# Nanobody mutations against a Citrobacter tail fiber assembly protein

The binder, a nanobody (VHH), covers a surface of hydrophobic strand residues bordered by short helices and loops on its target, a tail fiber assembly protein from the Citrobacter freundii complex. All structures and binding effects here are computed, not measured.

Target sequence: MDSQFYWSPSLGGFLLASDKQIRLESSTWPADAVEINDAVAATFMSKPAVGQVLGNVNGEPAWVDAYQAGLPRDIDRQNRINTATQYIDSMQWRDKALTGRLGENDLKKYGQWIDYIDELKALDIAEPVTWPYMPE

Starting nanobody: EVQLVESGGGLVQPGGSLRLSCAASGFTFSGYWMSWVRQAPGKGLEWVSYISSNGGTTNYADSVKGRFTISRDNSKNTLYLQMNSLRAEDTASYYCARNKKDALAYSVWGQGTLVTVSS

Predicted starting complex, target first:
């Protein structure tokens, strides 16, 4: 009848009850861990629906909108890349450059936006990052 | 661009063995804990096993303990699940998932590979 899982609001995830003793010995058991019903754990360890992520609401696991929960870094990076790509496309800079119709000022701006995308792709998002500023 | 791709599923008789693989790309695989989870037809998701980033710590659900072995090869960016002594109740779609630090919460999911254990 013992619960198999604990929930930790600070970790934003679940822990095994069977790991509790060894984690206490190594000081890696979070102080805020609480027992959680196995069915609730199974629900919130499942793959989220599109646009949702696992969050913490009033100390309990919950599905929250990705816009309001802060995105995982790889999704955040991809959104920033997509925004930049859509902006470049809307300005038609590629086609204008290929046809010799892009002026010197706009060519410089196009280069800055490409550099921004390259910088985003080069970030090591396994660690906390400082996001580069979007060009004007 | 971040991807997990499972393979190795199939039809197997009770008592048989399968080895699942999960190829990771687009992130630093060796920096993350990984899990296998499964979903039987018409049932909720069940956590199966986890492995720490360097492979030094593992744990298993009671239902698979002694029969399944999780492993990883960080040089090949690949996670494995060796499944022995398979039973009908092991029939499920098996997913590899990237843990959020050392917690059972997942930031990246594979598409799954189906294992059917049937006479």

Numbering is sequential along each chain, with no antibody scheme applied. Each step mutates the reference, meaning the best design so far, and is compared with it. Mutated residues always belong to the binder.

## Step 1: Tyr50→Phe/Asp102→Glu

With Tyr50→Phe/Asp102→Glu, predicted binding goes down sharply. In the reference, Tyr50 in CDR2 rests against target Leu16 and Asp19 and hydrogen-bonds to the latter, while Asp102 in CDR3 forms a salt bridge and a backbone hydrogen bond with target Arg23. Phe lacks the hydroxyl and Glu moves the charge outward. Either could matter, but the variant cannot be placed reliably on the target.

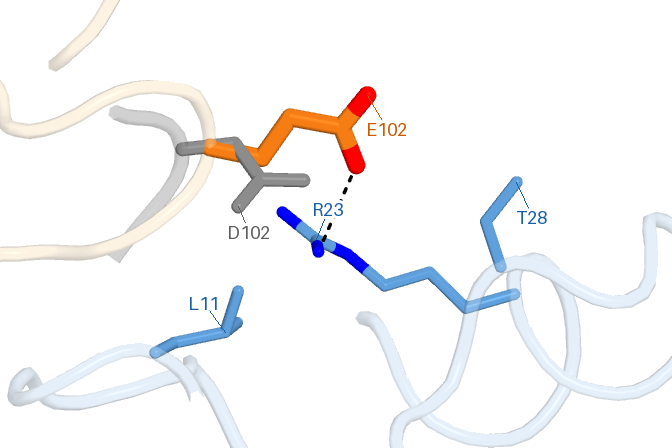
Asp102→Glu near target Leu11, Arg23 and Thr28, with the old side chain gray, the new one orange and target residues blue. Here and below, any dashes link polar atoms that lie close in one sampled model; the discussion ignores those that don't recur across predictions.

## Step 2: Thr58→Ser

Due to Thr58→Ser, the modelled interaction is reinforced. Neither residue at this CDR2 position keeps in contact with the target, so the contacts do not explain why losing a methyl group helps. Ser58 is carried forward.

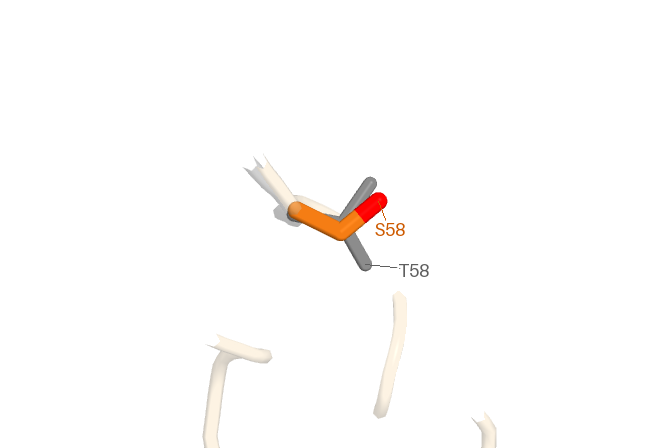
Thr58→Ser, with no target residue close enough to draw.

## Step 3: Tyr32→Lys/Tyr106→Val

After Tyr32→Lys/Tyr106→Val, predicted binding is greatly reduced. Tyr32 in CDR1 only grazes target Asp124, whereas Tyr106 in CDR3 lies against target Met45. A short valine may fail to cover that methionine, but there is no dependable model of the complex, and the two effects cannot be separated.

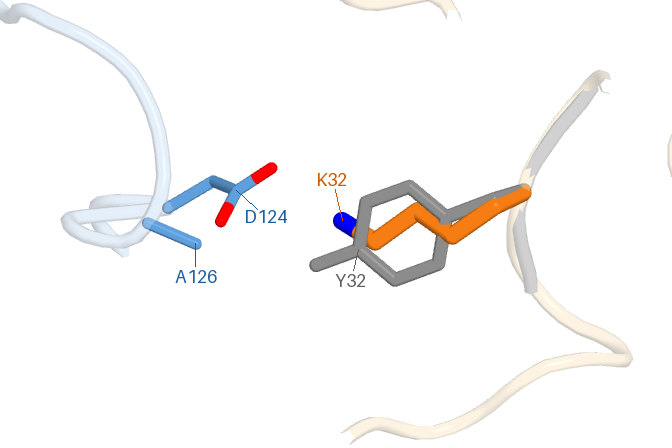
Tyr32→Lys laid onto the reference pose, near target Asp124 and Ala126.

## Step 4: Tyr32→Arg/Leu104→Phe

Tyr32→Arg/Leu104→Phe makes the binder far inferior to the reference in predicted binding. Tyr32 is peripheral, but Leu104 in CDR3 nestles among target Phe5, Phe14, Leu16 and Met45, with its backbone hydrogen-bonded to that of Phe14. A rigid ring might crowd this hydrophobic cluster, although the variant's position is too uncertain to tell.

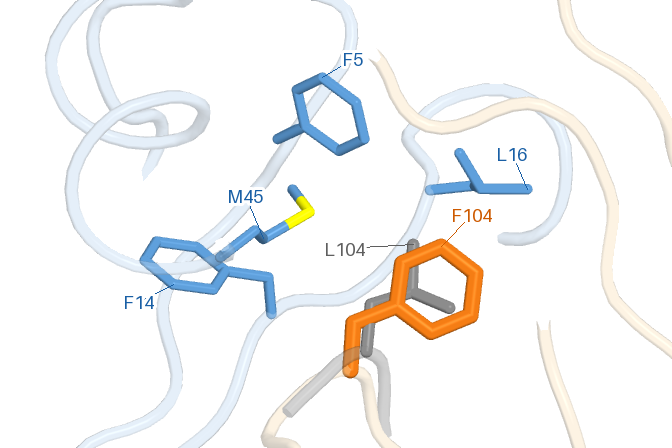
Leu104→Phe laid onto the reference pose, among target Phe5, Phe14, Leu16 and Met45.

## Step 5: Asn99→Arg

With Asn99→Arg, computed binding drops steeply. Asn99 in CDR3 has no lasting contact to lose, and no credible docked arrangement emerges for the variant. A long, positive side chain could disturb the loop or repel nearby target Arg23, but that is conjecture.

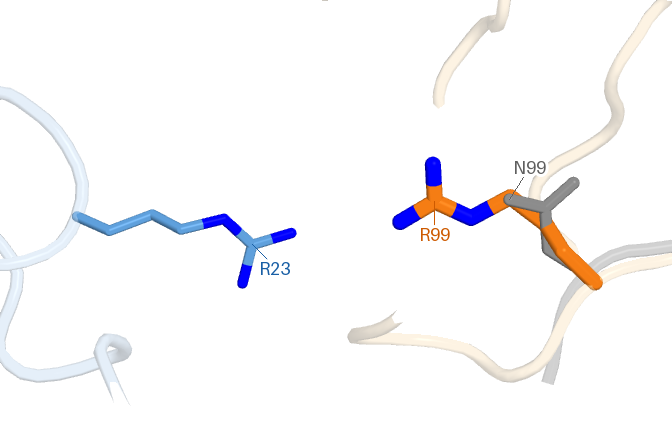
Asn99→Arg laid onto the reference pose, near target Arg23.

## Step 6: Asp102→Tyr

Due to Asp102→Tyr, the predicted interaction is undermined. Tyr102 retains the backbone hydrogen bond to target Arg23 but loses the salt bridge and the close packing against it. A neutral ring apparently cannot replace a compact carboxylate opposite this arginine, and Asp102 stays.

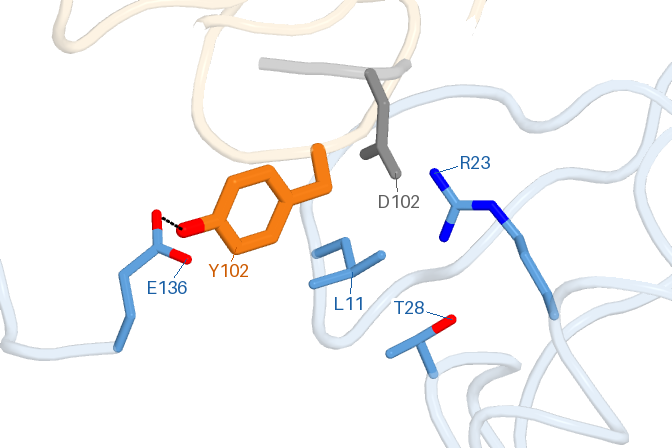
Asp102→Tyr with target Leu11, Arg23, Thr28 and Glu136.

## Step 7: Lys100→Gln

After Lys100→Gln, predicted binding improves. Lys100 in CDR3 merely brushes target Gly12, Glu127 and Pro128. Gln100 lies against target Tyr133, and the binder settles into a different position. A neutral amide may suit this spot better than a charged amine, though the gain could also come from the overall movement. Gln100 joins the reference.

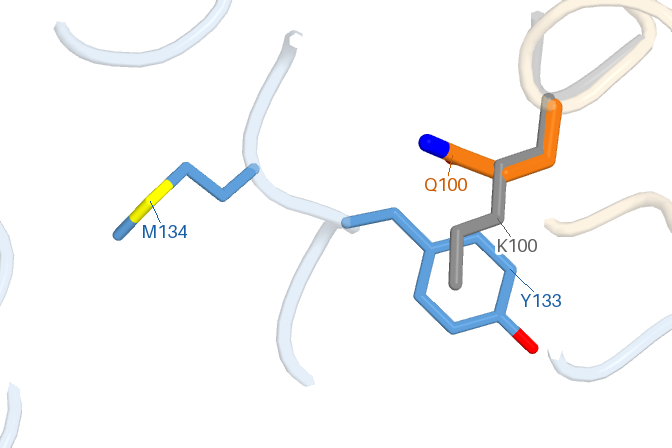
Lys100→Gln near target Tyr133 and Met134, with the old binder laid onto the new pose.

## Step 8: Lys101→Gly/Leu104→Phe

Lys101→Gly/Leu104→Phe leaves the binder far behind the reference in modelled binding. Glycine gives up the salt bridge between Lys101 in CDR3 and target Glu136. Phe104 keeps the leucine's hydrophobic partners and backbone bond, and framework Trp47 gains contact with target Met45. Touching the same residues need not mean fitting them well: Phe104 is shared with step 4, which makes it a suspect, but the lost salt bridge could also contribute.

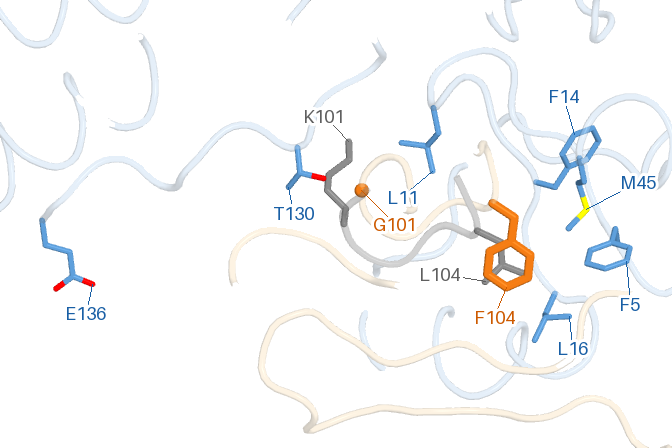
Lys101→Gly/Leu104→Phe with target Phe5, Phe14, Leu16, Met45 and Glu136.

## Step 9: Tyr32→Arg/Lys101→Gly

With Tyr32→Arg/Lys101→Gly, predicted binding goes up. Arg32 forms a salt bridge with target Glu127, where the tyrosine had no regular partner. Gly101 again gives up the bridge to target Glu136, and the binder repositions. The new charge pair or a more flexible CDR3 may be responsible, and both mutations are kept. Since each fared badly alongside Phe104, that ring now looks the likelier cause in steps 4 and 8.

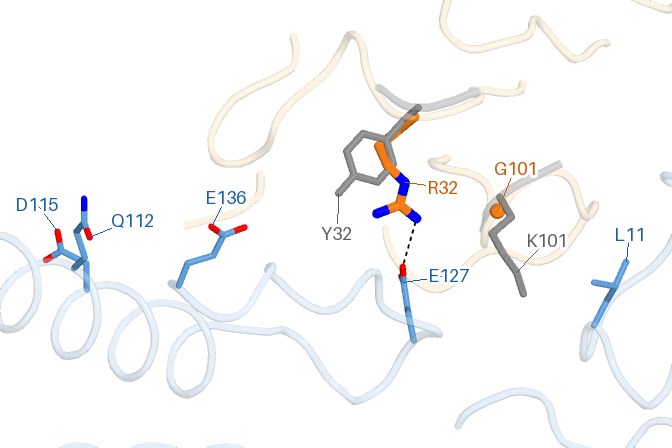
Tyr32→Arg/Lys101→Gly with target Leu11, Gln112, Asp115, Glu127 and Glu136.

## Step 10: Ser107→Ala

Under Ser107→Ala, the modelled interaction is essentially undisturbed. Ser107 in CDR3 only skims target Glu127, and alanine drops that contact. Binder Asp102 also loses its packing against target Arg23. The serine hydroxyl seems to contribute little, and the reference remains unchanged.

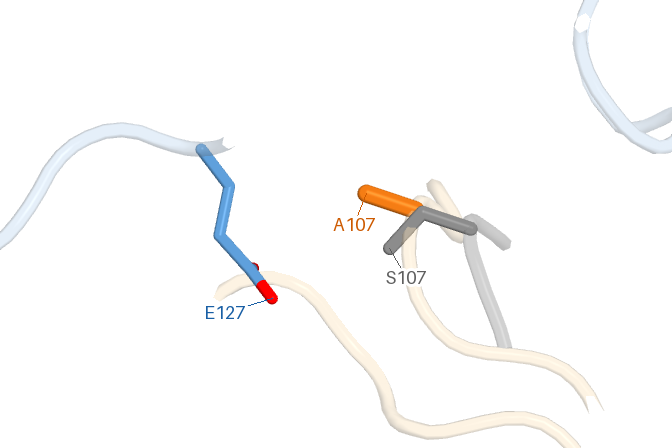
Ser107→Ala near target Glu127.

## Step 11: Ser30→Arg/Ala103→Phe/Ser107→Ala

After Ser30→Arg/Ala103→Phe/Ser107→Ala, computed binding improves. In CDR3, Ala103 touches only target Gly13, while Phe103 also reaches Leu11. Position 30 in CDR1 stays free of the target, as does Ala107. Elsewhere, Arg32 loses its bridge to target Glu127, and Asp102 its packing against Arg23.

A larger hydrophobic group over the exposed glycine is a plausible source of the gain. Ala107 was neutral alone, but Phe103 cannot be separated from Arg30. All three are carried forward.

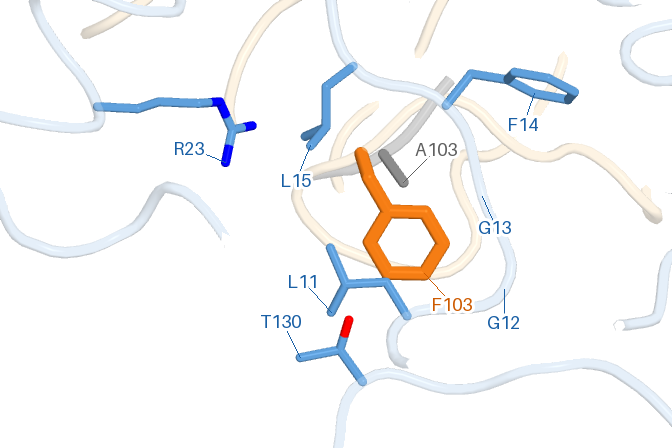
Ala103→Phe with target Leu11, Gly12, Gly13, Phe14 and Leu15.

## Step 12: Tyr50→Glu/Gly101→Lys

Tyr50→Glu/Gly101→Lys makes the binder much poorer than the reference in predicted binding. Glu50 removes the ring from target Leu16 and would put a negative charge beside Asp19. Gly101 by now makes a backbone hydrogen bond with target Thr130, which restoring lysine might disturb. Both explanations are inferences, as the variant has no trustworthy pose.

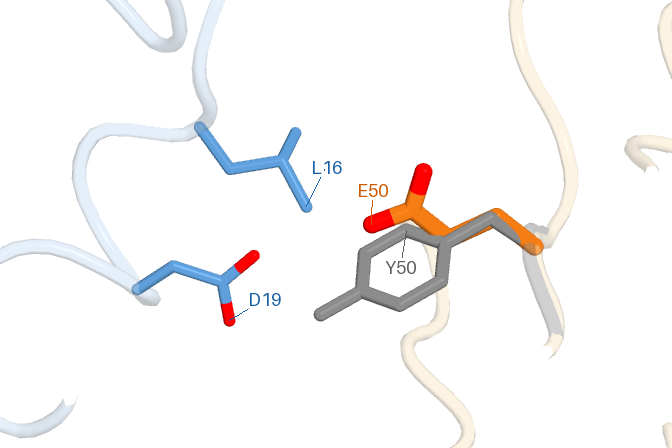
Tyr50→Glu laid onto the reference pose, beside target Leu16 and Asp19.

## Step 13: Phe103→Leu

With Phe103→Leu, predicted binding stays about level. Leucine preserves the contacts with target Leu11 and Gly13 and adds Leu15. This suggests that hydrophobic bulk serves here whether or not it is aromatic. The reference keeps Phe103.

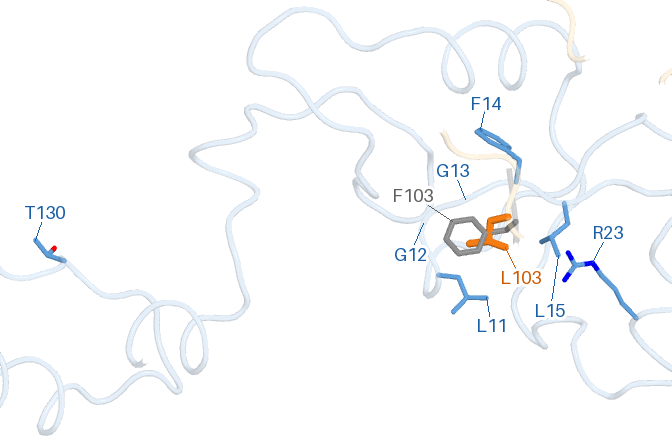
Phe103→Leu with target Leu11, Gly13 and Leu15.

## Step 14: Trp33→Tyr/Tyr50→Asn/Gly101→Ser

Due to Trp33→Tyr/Tyr50→Asn/Gly101→Ser, the computed interaction is severely undermined. Trp33 in CDR1 has only glancing contact with target Arg23. Asn50 is polar but probably too short to cover target Leu16 and reach Asp19 as tyrosine does, and Ser101 may restrict the backbone that meets target Thr130. The variant cannot be docked with any certainty, and no single cause is isolated.

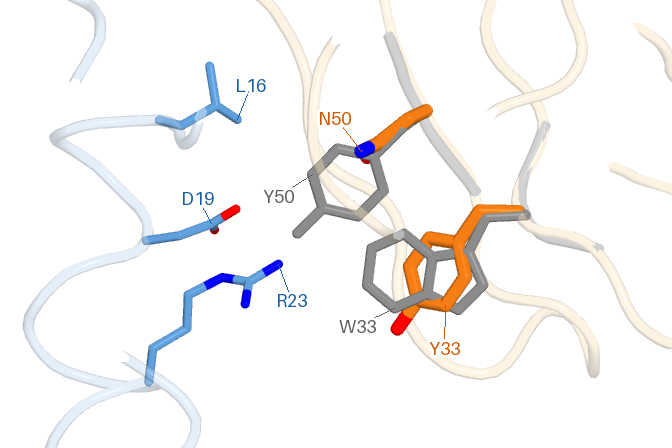
Trp33→Tyr and Tyr50→Asn laid onto the reference pose, near target Leu16, Asp19 and Arg23.

## Step 15: Asn59→His

After Asn59→His, predicted binding is reduced. Asn59 in CDR2 leans on target Leu16 and hydrogen-bonds to Ser18 and Asp19. Histidine keeps these interactions and adds packing against Ser18, so the contacts do not account for the decline. The larger ring may make the same bonds with poorer geometry. Asn59 stays.

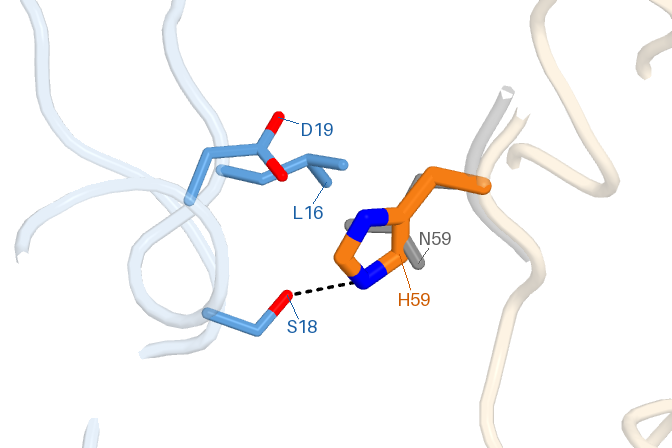
Asn59→His with target Leu16, Ser18 and Asp19.

## Step 16: Trp33→Tyr/Asp102→Glu/Tyr106→Trp

Trp33→Tyr/Asp102→Glu/Tyr106→Trp puts the binder far below the reference in modelled binding. Tyr33 loses the light touch on target Arg23. Glu102 keeps the backbone hydrogen bond to that arginine but, despite its charge, forms no salt bridge. Trp106 still lies against target Met45.

Meanwhile, Arg32 gains bridges to target Asp124 and Glu127, and Gln100 meets Glu127, without making up the deficit. The missing Arg23 bridge echoes step 6, although any of the three mutations could contribute.

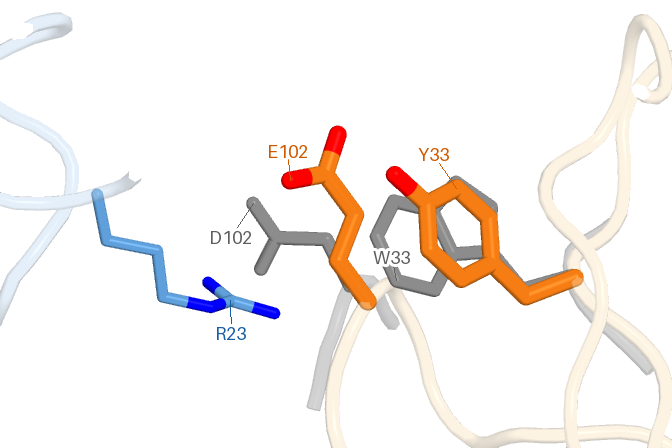
Trp33→Tyr and Asp102→Glu beside target Arg23.

## Step 17: Tyr50→Phe

With Tyr50→Phe, predicted binding goes down. The ring remains against target Leu16, but the hydrogen bond and packing with Asp19 disappear. Only the hydroxyl has been removed, so it appears to be what ties this position to the aspartate. The decline is milder than in step 1, where Glu102 was also present and the reference differed.

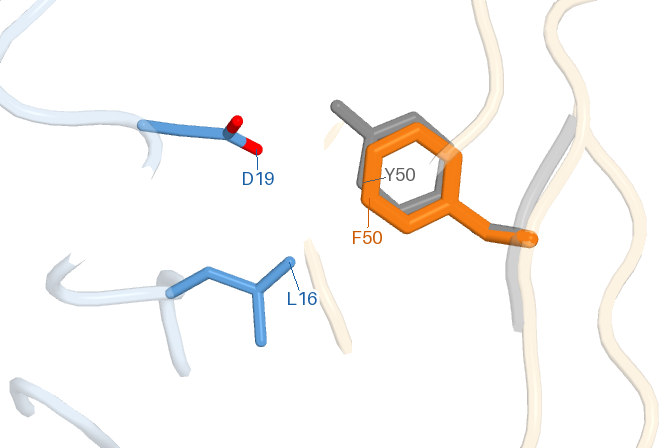
Tyr50→Phe with target Leu16 and Asp19.

## Step 18: Asn59→Ile/Gly101→Gln/Tyr106→Trp

Due to Asn59→Ile/Gly101→Gln/Tyr106→Trp, the predicted interaction is greatly weakened. Isoleucine's side chain cannot replace the hydrogen bonds from Asn59 to target Ser18 and Asp19. Gln101 might disturb the backbone bond to target Thr130, and Trp106 adds bulk beside Met45. With no reliable placement of the variant, their contributions remain unresolved.

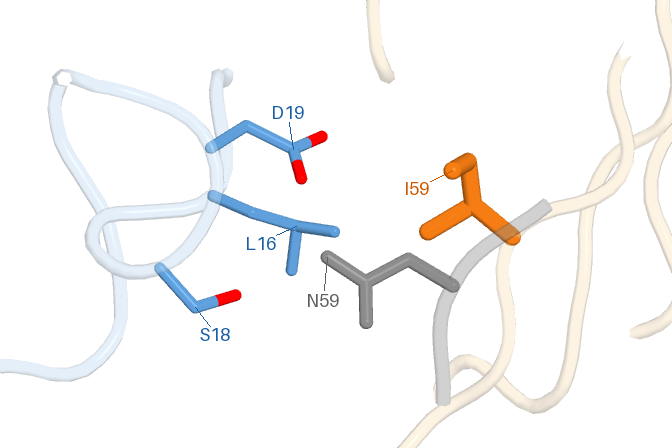
Asn59→Ile laid onto the reference pose, near target Leu16, Ser18 and Asp19.

## The resulting design

The best design overall is the reference from step 11, which carries Ser30→Arg/Tyr32→Arg/Thr58→Ser/Lys100→Gln/Lys101→Gly/Ala103→Phe/Ser107→Ala. It is predicted to bind far better than the start, and its interface is modelled with confidence.

Final nanobody: EVQLVESGGGLVQPGGSLRLSCAASGFTFRGRWMSWVRQAPGKGLEWVSYISSNGGTSNYADSVKGRFTISRDNSKNTLYLQMNSLRAEDTASYYCARNQGDFLAYAVWGQGTLVTVSS

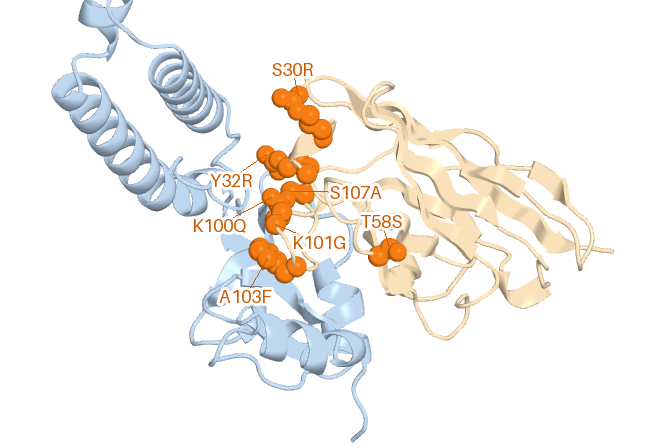
The final complex, with the target pale blue, the binder pale orange and the side chains that differ from the start as orange spheres.

## What this target wants from a binder

The predictions favor a hydrophobic center. Binder Leu104 sits among target Phe5, Phe14, Leu16 and Met45 and pairs with the Phe14 backbone. Next to it, Phe or Leu at 103 covers target Leu11 and Gly13. Tyr106 and framework Leu45 and Trp109 gather around target Met45, while Trp47 meets target Phe5 and Leu16. These framework residues were never varied.

At the polar edge, the predictions favor side chains of the appropriate length as well as chemistry: Tyr50 with its hydroxyl for target Asp19, Asn59 for Ser18 and Asp19, and Asp102 for Arg23. Gln100 and Gly101 end up holding target Thr130 through backbone hydrogen bonds. Peripheral salt bridges, such as those of Arg32, come and go without tracking the outcome.

The single mutations to avoid on these predictions are Phe50, His59, Tyr102 and especially Arg99. Phe104, Glu102, Tyr33 and replacements of Gly101 or Tyr106 also warrant caution, though they fared poorly only in combinations and were never tested alone.